# A minibinder against a Clostridia phosphoesterase

The binder covers a surface of a phosphoesterase from Clostridia that is built mostly of loops, with a few helix and strand residues. Hydrophobic side chains lie there among histidines and charged groups. The 93-residue minibinder meets this surface mainly through its fourth and fifth helices.

Target sequence: MKIGVISDTHRMTRFIDKAIPYLKECDLIIHAGDNVIDSKYIHKMTEVGMMAVRGNCDFEDIEDELEFDIEGKNIFLCHGDKYGVKYNLYQLEKKAREVNADIVVFGHTHTPLVKEKDNILYLNPGSISIPRGVDYRSFIILDINDGKVSINEIRV

Starting binder sequence: MYEKLKKMVKKFEGIKKFLKRVLKDEKFQKEVAKNLTKEEVKVAKSMIEEMTEFLQENADKLKTKEEKELKDEIFDYYKGLLILDRLVAVMNQ

Predicted complex (target, then binder):
């Protein structure tokens, strides 16, 4: 299963458009918030199903976190602001253990991250619109097949 | 580019502390959003549109640390305006 992972798009469709050719090839697209309304735009352009959570700049009446299963992997999706991810990952790591996550997807920092700790994979796609701490715009293509996880960081 | 960024920042000189507080203080966000007039919301939406176009046209052209710092400052004002706009939309349902 091929999964697009994008976050912190902040209403900037010109930059989102750079991701569309990759995202349209996915079976599912995950948006980690800021802004949830960009998921409607991405769905319109790709016709691919979306899962989204509310970020700190979002006020839509949807969940601010989700837990779901893909190909036997438990995914915890959040924006990250409520776990203080700009300071460190301690609270997010604690939550990930509590929910028995295999993969954690978050945003908020605008800084890409791929980190494995205690058999949990932590993914932040960065921002395709306004990156911070790096000189590139980014998102992730995640592939999960037969319990194997493959991560492709796309830089544009 | 530095001069373009300074010119954009200057447009917010009178309200920049207000917008930065909106960004950091949830209680303040809600109180302000509760009291915004229709005209103030219209002005904020116009400012959001202008800043979106500016950022999309110019963000890739930044070369210096100073330019990147001004871009981050402009983006913080943009986020403050987006928060207020979205709160008002939700509260008026």
């Amino acid at each position: 299963m091929k999964i697009g992972v994008i976050s912190d798009t902040h209403r900037m469709t010109r930059f989102i458009d750079k991701a569309i050719p990759y995202l349209k090839e996915c079976d599912l697209i995950i948006h980690a918030g800021d802004n949830v309304i960009d998921s409607k735009y991405i769905h319109k352009m790709t016709e691919v199903g979306m899962m989204a959570v509310r970020g700190n700049c979002d006020f839509e009446d949807i969940e601010d976190e989700l837990e779901f299963d893909i190909e036997g992997k438990n995914i915890f999706l959040c924006h990250g602001d409520k776990y203080g991810v700009k300071y460190n990952l301690y609270q997010l790591e604690k939550k990930a253990r509590e929910v028995n996550a295999d993969i954690v997807v978050f945003g908020h920092t605008h800084t890409p991250l791929v980190k494995e700790k205690d058999n949990i994979l932590y993914l932040n796609p960065g921002s395709i619109s306004i990156p911070r701490g790096v000189d590139y715009r980014s998102f992730i293509i995640l592939d999960i097949n037969d319990g194997k996880v493959s991560i492709n960081e796309i830089r544009v | 580019m530095y001069e373009k960024l300074k010119k954009m920042v200057k447009k917010f000189e009178g309200i920049k502390k207000f917008l930065k507080r909106v960004l950091k203080d949830e209680k303040f966000q809600k109180e302000v959003a509760k009291n915004l007039t229709k005209e103030e919301v219209k002005v904020a939406k116009s400012m959001i549109e202008e800043m979106t176009e500016f950022l999309q046209e110019n963000a890739d052209k930044l070369k210096t640390k100073e330019e990147k710092e001004l871009k981050d400052e402009i983006f913080d004002y943009y986020k403050g305006l987006l928060i207020l706009d979205r709160l008002v939309a939700v509260m008026n349902q």

Every structure here is a model, and every outcome reflects a computed assessment of the interface rather than a binding measurement. Each mutant is made from the current lead and compared with it, beginning with the starting design. Mutations always refer to the binder.

## Polar contacts of helix 4, the loop and helix 5

Q56R changes a helix 4 glutamine that rests against target M12 and R14 and hydrogen-bonds to the backbone of target T13 and R14. Predicted affinity is lower. The mutant cannot be placed reliably on the target, so its contacts are unknown. Arginine probably cannot reproduce the amide's backbone hydrogen bonds, and it brings positive charge toward target R14.

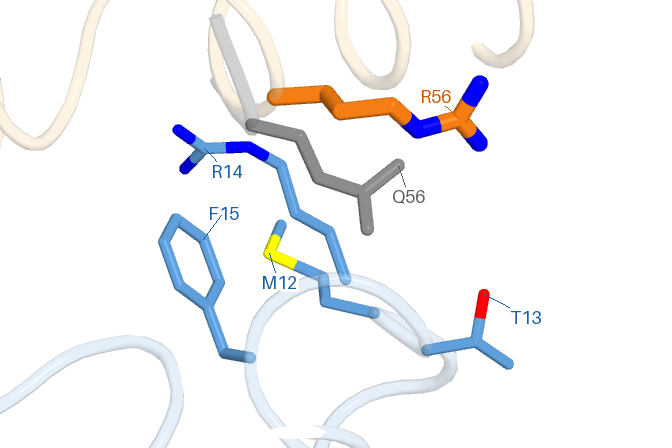
Q56R beside target M12, T13, R14 and F15, with the old side chain in gray, the new one in orange and target residues in blue. Each close-up shows one of several predicted models, with close polar atoms joined by dashes; the text follows the consensus of the predictions, so the two can differ.

Binder R86, on helix 5, lies against target F59 and forms a salt bridge with target E60, although it is also near the positive target R11. R86I is predicted to bind worse, and its binding mode is uncertain. Losing the salt bridge may cost more than relieving the repulsion gains.

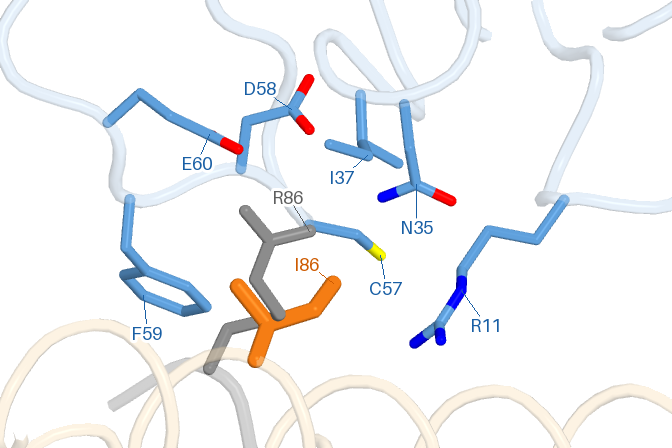
R86I with nearby target residues, including R11, F59 and E60.

D60N alters the loop after helix 4, where the aspartate makes salt bridges with target K18 and R137. The mutation lowers predicted affinity and leaves no dependable model of the complex. Asparagine has nearly the same shape as aspartate, which suggests that the negative charge is what matters.

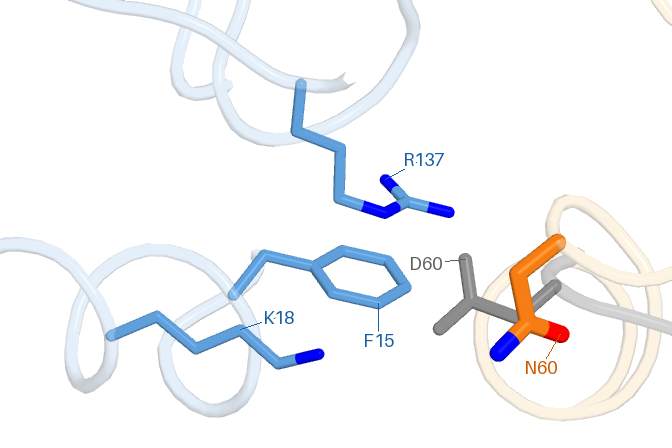
D60N alongside target F15, K18 and R137.

R86K puts a different positive side chain in place of the arginine that contacts target F59 and E60. Predicted affinity is lower, and the new contacts cannot be read with confidence. Taken with R86I, this implies that neither charge nor hydrophobicity alone is enough. The position may need arginine's reach and flat guanidinium group.

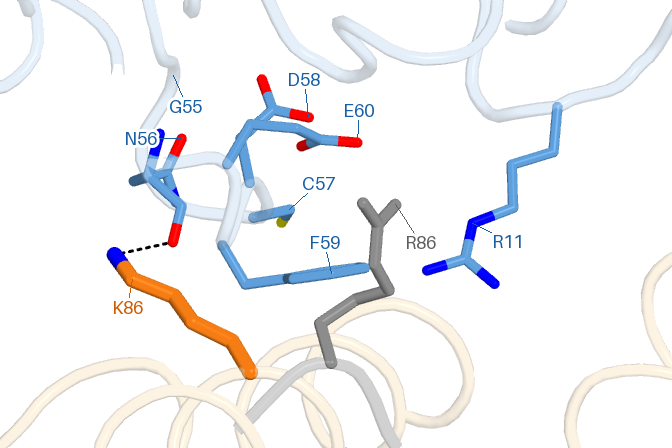
R86K near target R11, C57, F59 and E60.

## Along helix 5 and the preceding loop

K68E reverses the charge of a helix 5 residue that has no persistent contact with the target. Predicted affinity is essentially unchanged, and the mutation is not kept. The glutamate also stays out of the interface, which probably explains the tolerance.

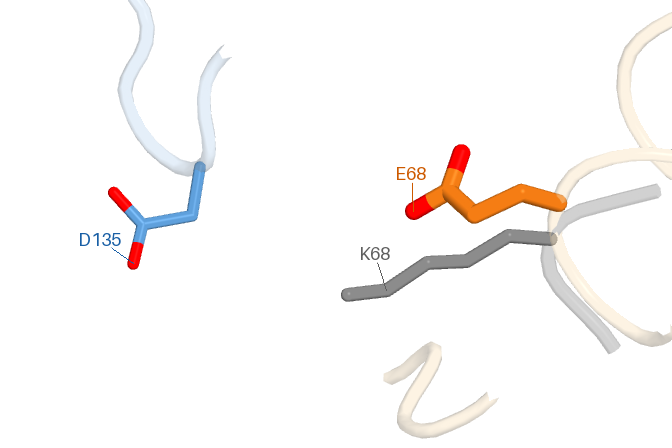
K68E shown with target D135.

Farther along helix 5, L87R replaces a leucine that leans on target F59. This mutant is predicted to bind about as well as the current lead, so leucine stays. Arginine also lies against F59, and its aliphatic stem plausibly stands in for leucine.

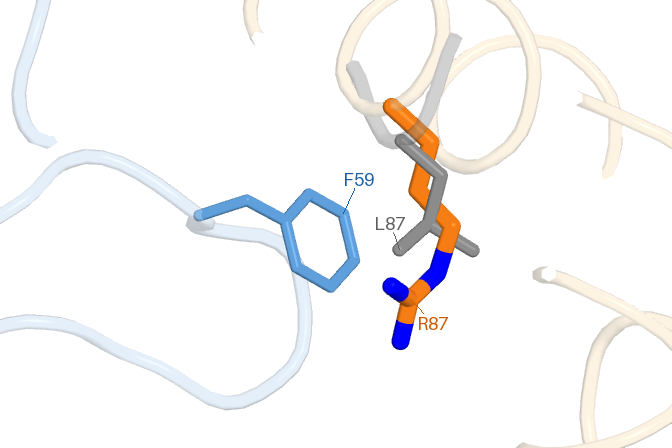
L87R next to target F59.

D60V puts a small hydrophobic residue where the loop aspartate pairs with target K18 and R137. It is predicted to bind worse, with no trustworthy placement on the target. Both polar and nonpolar neutral replacements are now disfavored, supporting the inference that this basic patch prefers an acid.

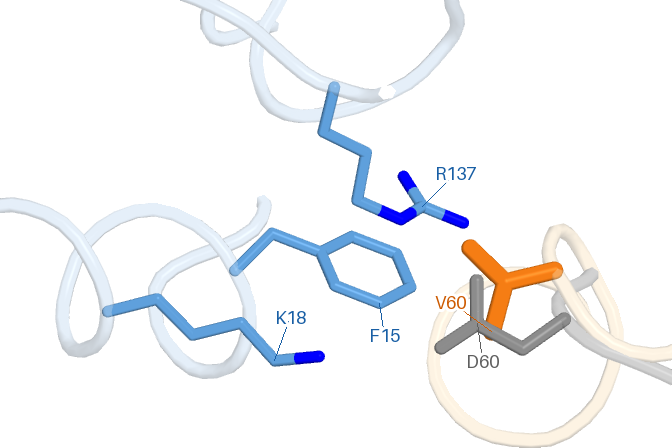
D60V laid onto the pose of the current lead, with target F15, K18 and R137.

K71F changes a helix 5 lysine that only grazes target I130 and P131. Predicted affinity is much higher, and this mutant becomes the current lead. The phenylalanine settles against target I130. Elsewhere, binder A59 gains contact with target F15, and binder K79 with target H10, while the salt bridges from binder D60 to target K18 and from binder D76 to target R132 are lost. Covering the hydrophobic I130 with a ring, along with the apparent shift in seating, seems to outweigh those losses.

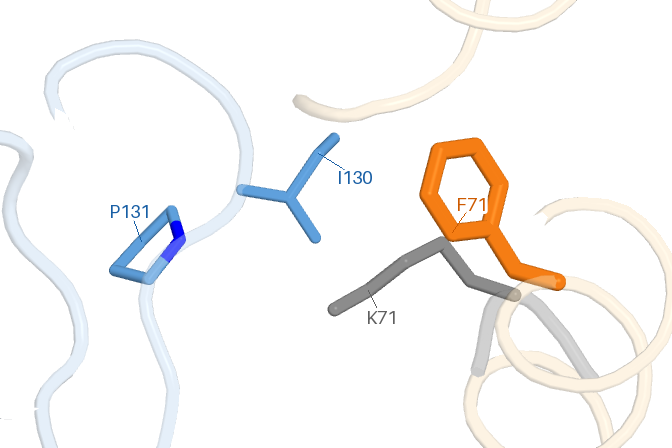
K71F with target I130 and P131.

## Helix 4 and the target stretch from R11 to F15

With K71F in place, T52R lengthens a helix 4 residue that hardly reaches target R11. The mutant is predicted to bind better and takes over as the current lead. The new arginine runs against target R11 and hydrogen-bonds both to its backbone and to target T13. These interactions probably repay the cost of bringing positive side chains together, so net charge alone is a poor guide here.

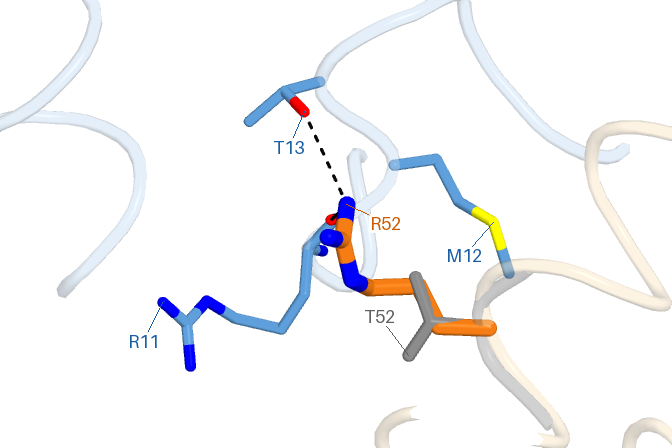
T52R beside target R11, M12 and T13.

A59M enlarges the helix 4 alanine that sits against target F15. Predicted affinity is much lower. Methionine keeps F15 and also reaches target I130 and P131, but binder K79 loses target H10, and binder Q29 on helix 3 loses the contact it has with target F59 in the current lead. The long side chain may nudge the binder out of position, gaining local packing at the expense of the wider interface.

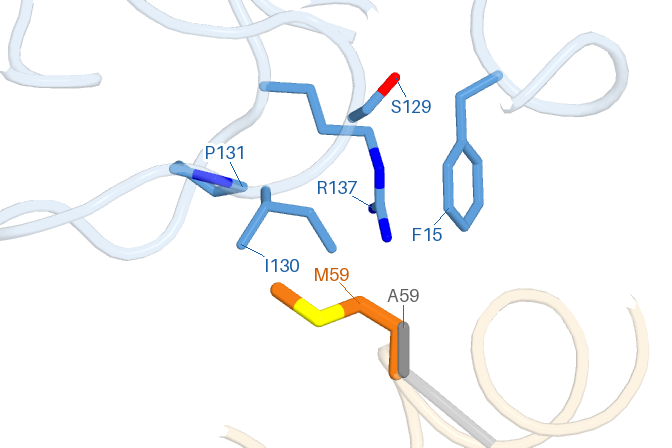
A59M among target residues including F15, I130 and P131.

E53D and D76P come together in one mutant. Binder E53 on helix 4 forms a salt bridge with target R14, while binder D76 on helix 5 only brushes target R132. The pair is predicted to bind worse. Neither new residue holds a contact with the target, and binder Q29 leaves target F59, although binder D60 regains target K18 and binder K79 is no longer close to the positive target R132. Aspartate may be too short to reach R14, and proline may distort helix 5, but their effects cannot be separated.

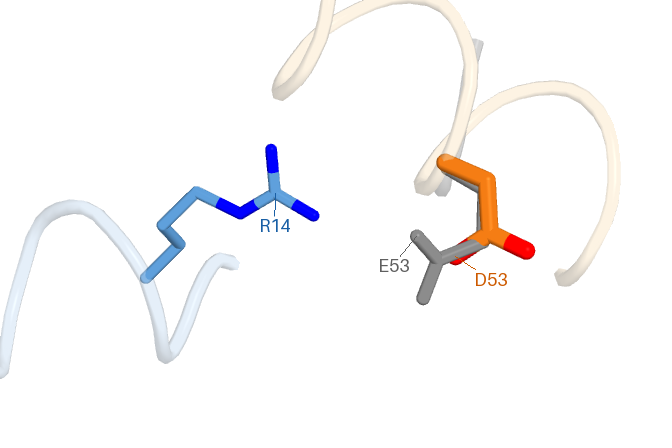
E53D shown with target R14.

## The hydrophobic contacts at target I130 and F59

Binder F75, on helix 5, nestles among target H10, M12, H110 and I130. With F75H, predicted affinity is far lower, and no reliable bound arrangement emerges. The smaller, more polar imidazole probably cannot supply the packing that the phenyl ring provides.

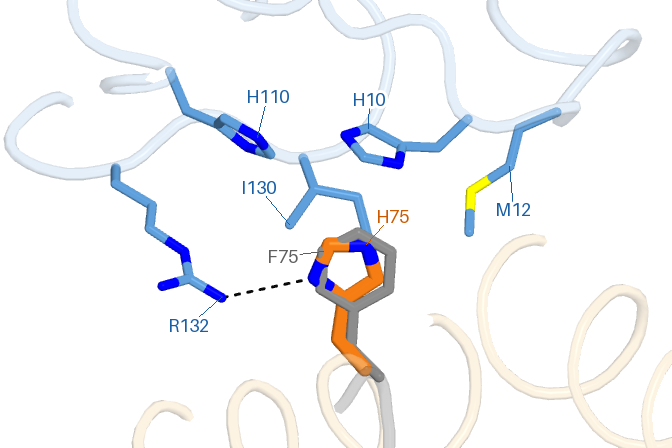
F75H amid target H10, M12, H110, I130 and R132.

A59I puts a branched side chain in place of the alanine touching target F15. Predicted affinity hardly moves, and alanine is retained. Isoleucine contacts target F15 and I130, while binder F75 loses target M12, so gain and loss may cancel. Set beside A59M, this suggests that the position accepts some compact bulk more readily than a long side chain.

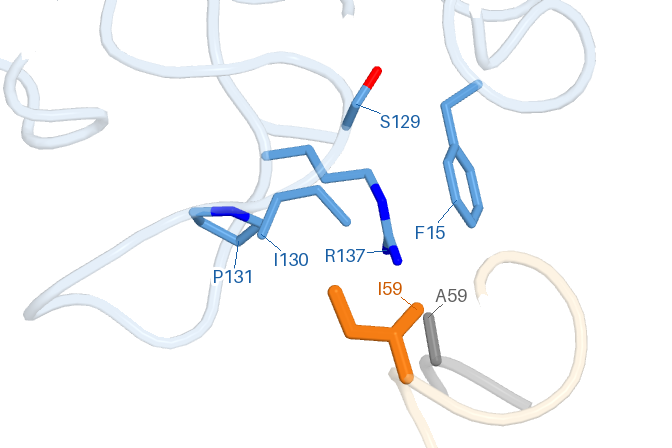
A59I near target F15, I130 and P131.

L87W swaps the helix 5 leucine on target F59 for a large aromatic residue. The mutant is predicted to bind much worse. Tryptophan finds no lasting target contact, and binder Q29 also comes away from F59. Binder K79 moves near the like-charged target K86, while binder R86 moves away from target R11. Since flexible arginine is tolerated at position 87, the trouble is probably the broad, rigid shape of the indole.

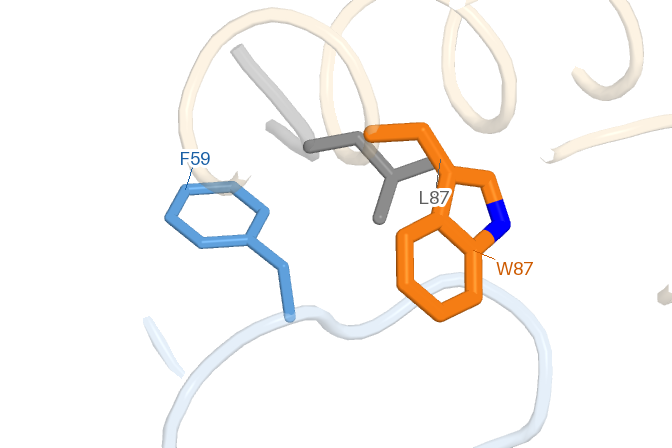
L87W alongside target F59.

## Helix 5 at target H10, H110 and the R132 loop

D72Y and D76E together replace helix 5 aspartates that each make only glancing contact with target R132. Predicted affinity is higher, and both mutations pass into the current lead. The tyrosine lies against target I130 and R132 and hydrogen-bonds to the backbone of target P131. The glutamate forms a salt bridge with R132. Both longer side chains appear to span a gap that the aspartates leave open, but neither is tested alone, so the gain belongs to the pair.

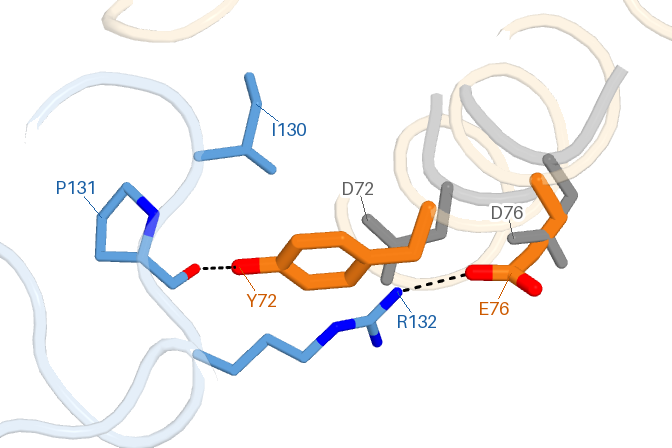
D72Y and D76E with target I130, P131 and R132.

F75Y adds a hydroxyl to the ring lodged among target H10, M12, H110 and I130. The result is a much lower predicted affinity. Tyrosine keeps H10, H110 and I130 and adds a hydrogen bond to H10, but no longer touches M12. Binder K79 shifts from target H10 to target C57 and away from target R132. Together with F75H, this suggests that the site prefers a wholly nonpolar ring, and that a new hydrogen bond need not compensate for disturbed packing.

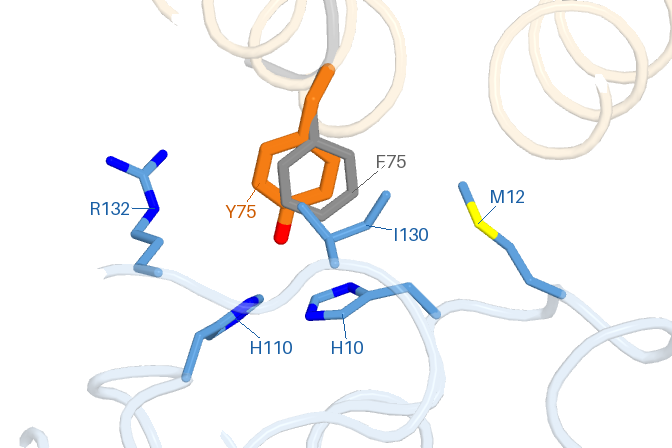
F75Y amid target H10, M12, H110, I130 and R132.

## The whole interface

The best design in the series carries T52R, K71F, D72Y and D76E. It is predicted to bind far better than the starting design, and its interface is modelled with confidence.

Final binder sequence: MYEKLKKMVKKFEGIKKFLKRVLKDEKFQKEVAKNLTKEEVKVAKSMIEEMREFLQENADKLKTKEEKELFYEIFEYYKGLLILDRLVAVMNQ

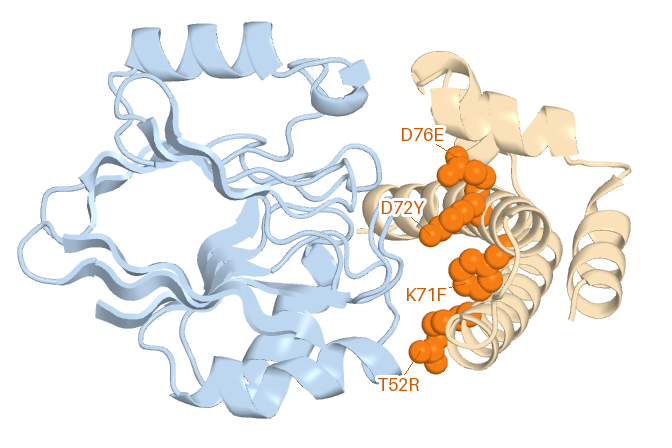
The final complex, with the target in pale blue, the binder in pale orange and the side chains that differ from the start as orange spheres.

The predictions favor a binder that gathers aromatic side chains around target I130. Binder position 75 calls for phenylalanine, which also meets target H10, M12 and H110, and phenylalanine is strongly preferred to lysine at 71. Tyrosine at 72 and glutamate at 76 are favored as a pair against the target loop carrying R132.

Around this cluster, the favored polar residues match the target in reach as well as chemistry. These are arginine at binder position 52 and glutamine at 56 for hydrogen bonds to the target backbone, aspartate at 60 facing target R137, and arginine at 86 spanning target F59 and E60. Binder L55 and Y78 cover target M12, and binder I83 and V90 cover target F59, although these positions are not varied.

There is some freedom at binder position 59 (alanine or isoleucine), 87 (leucine or arginine) and 68 (lysine or glutamate). The predictions argue against polar rings at 75, methionine at 59, tryptophan at 87, arginine at 56, neutral residues at 60, lysine or isoleucine at 86, and the combination of a shorter acid at 53 with proline at 76.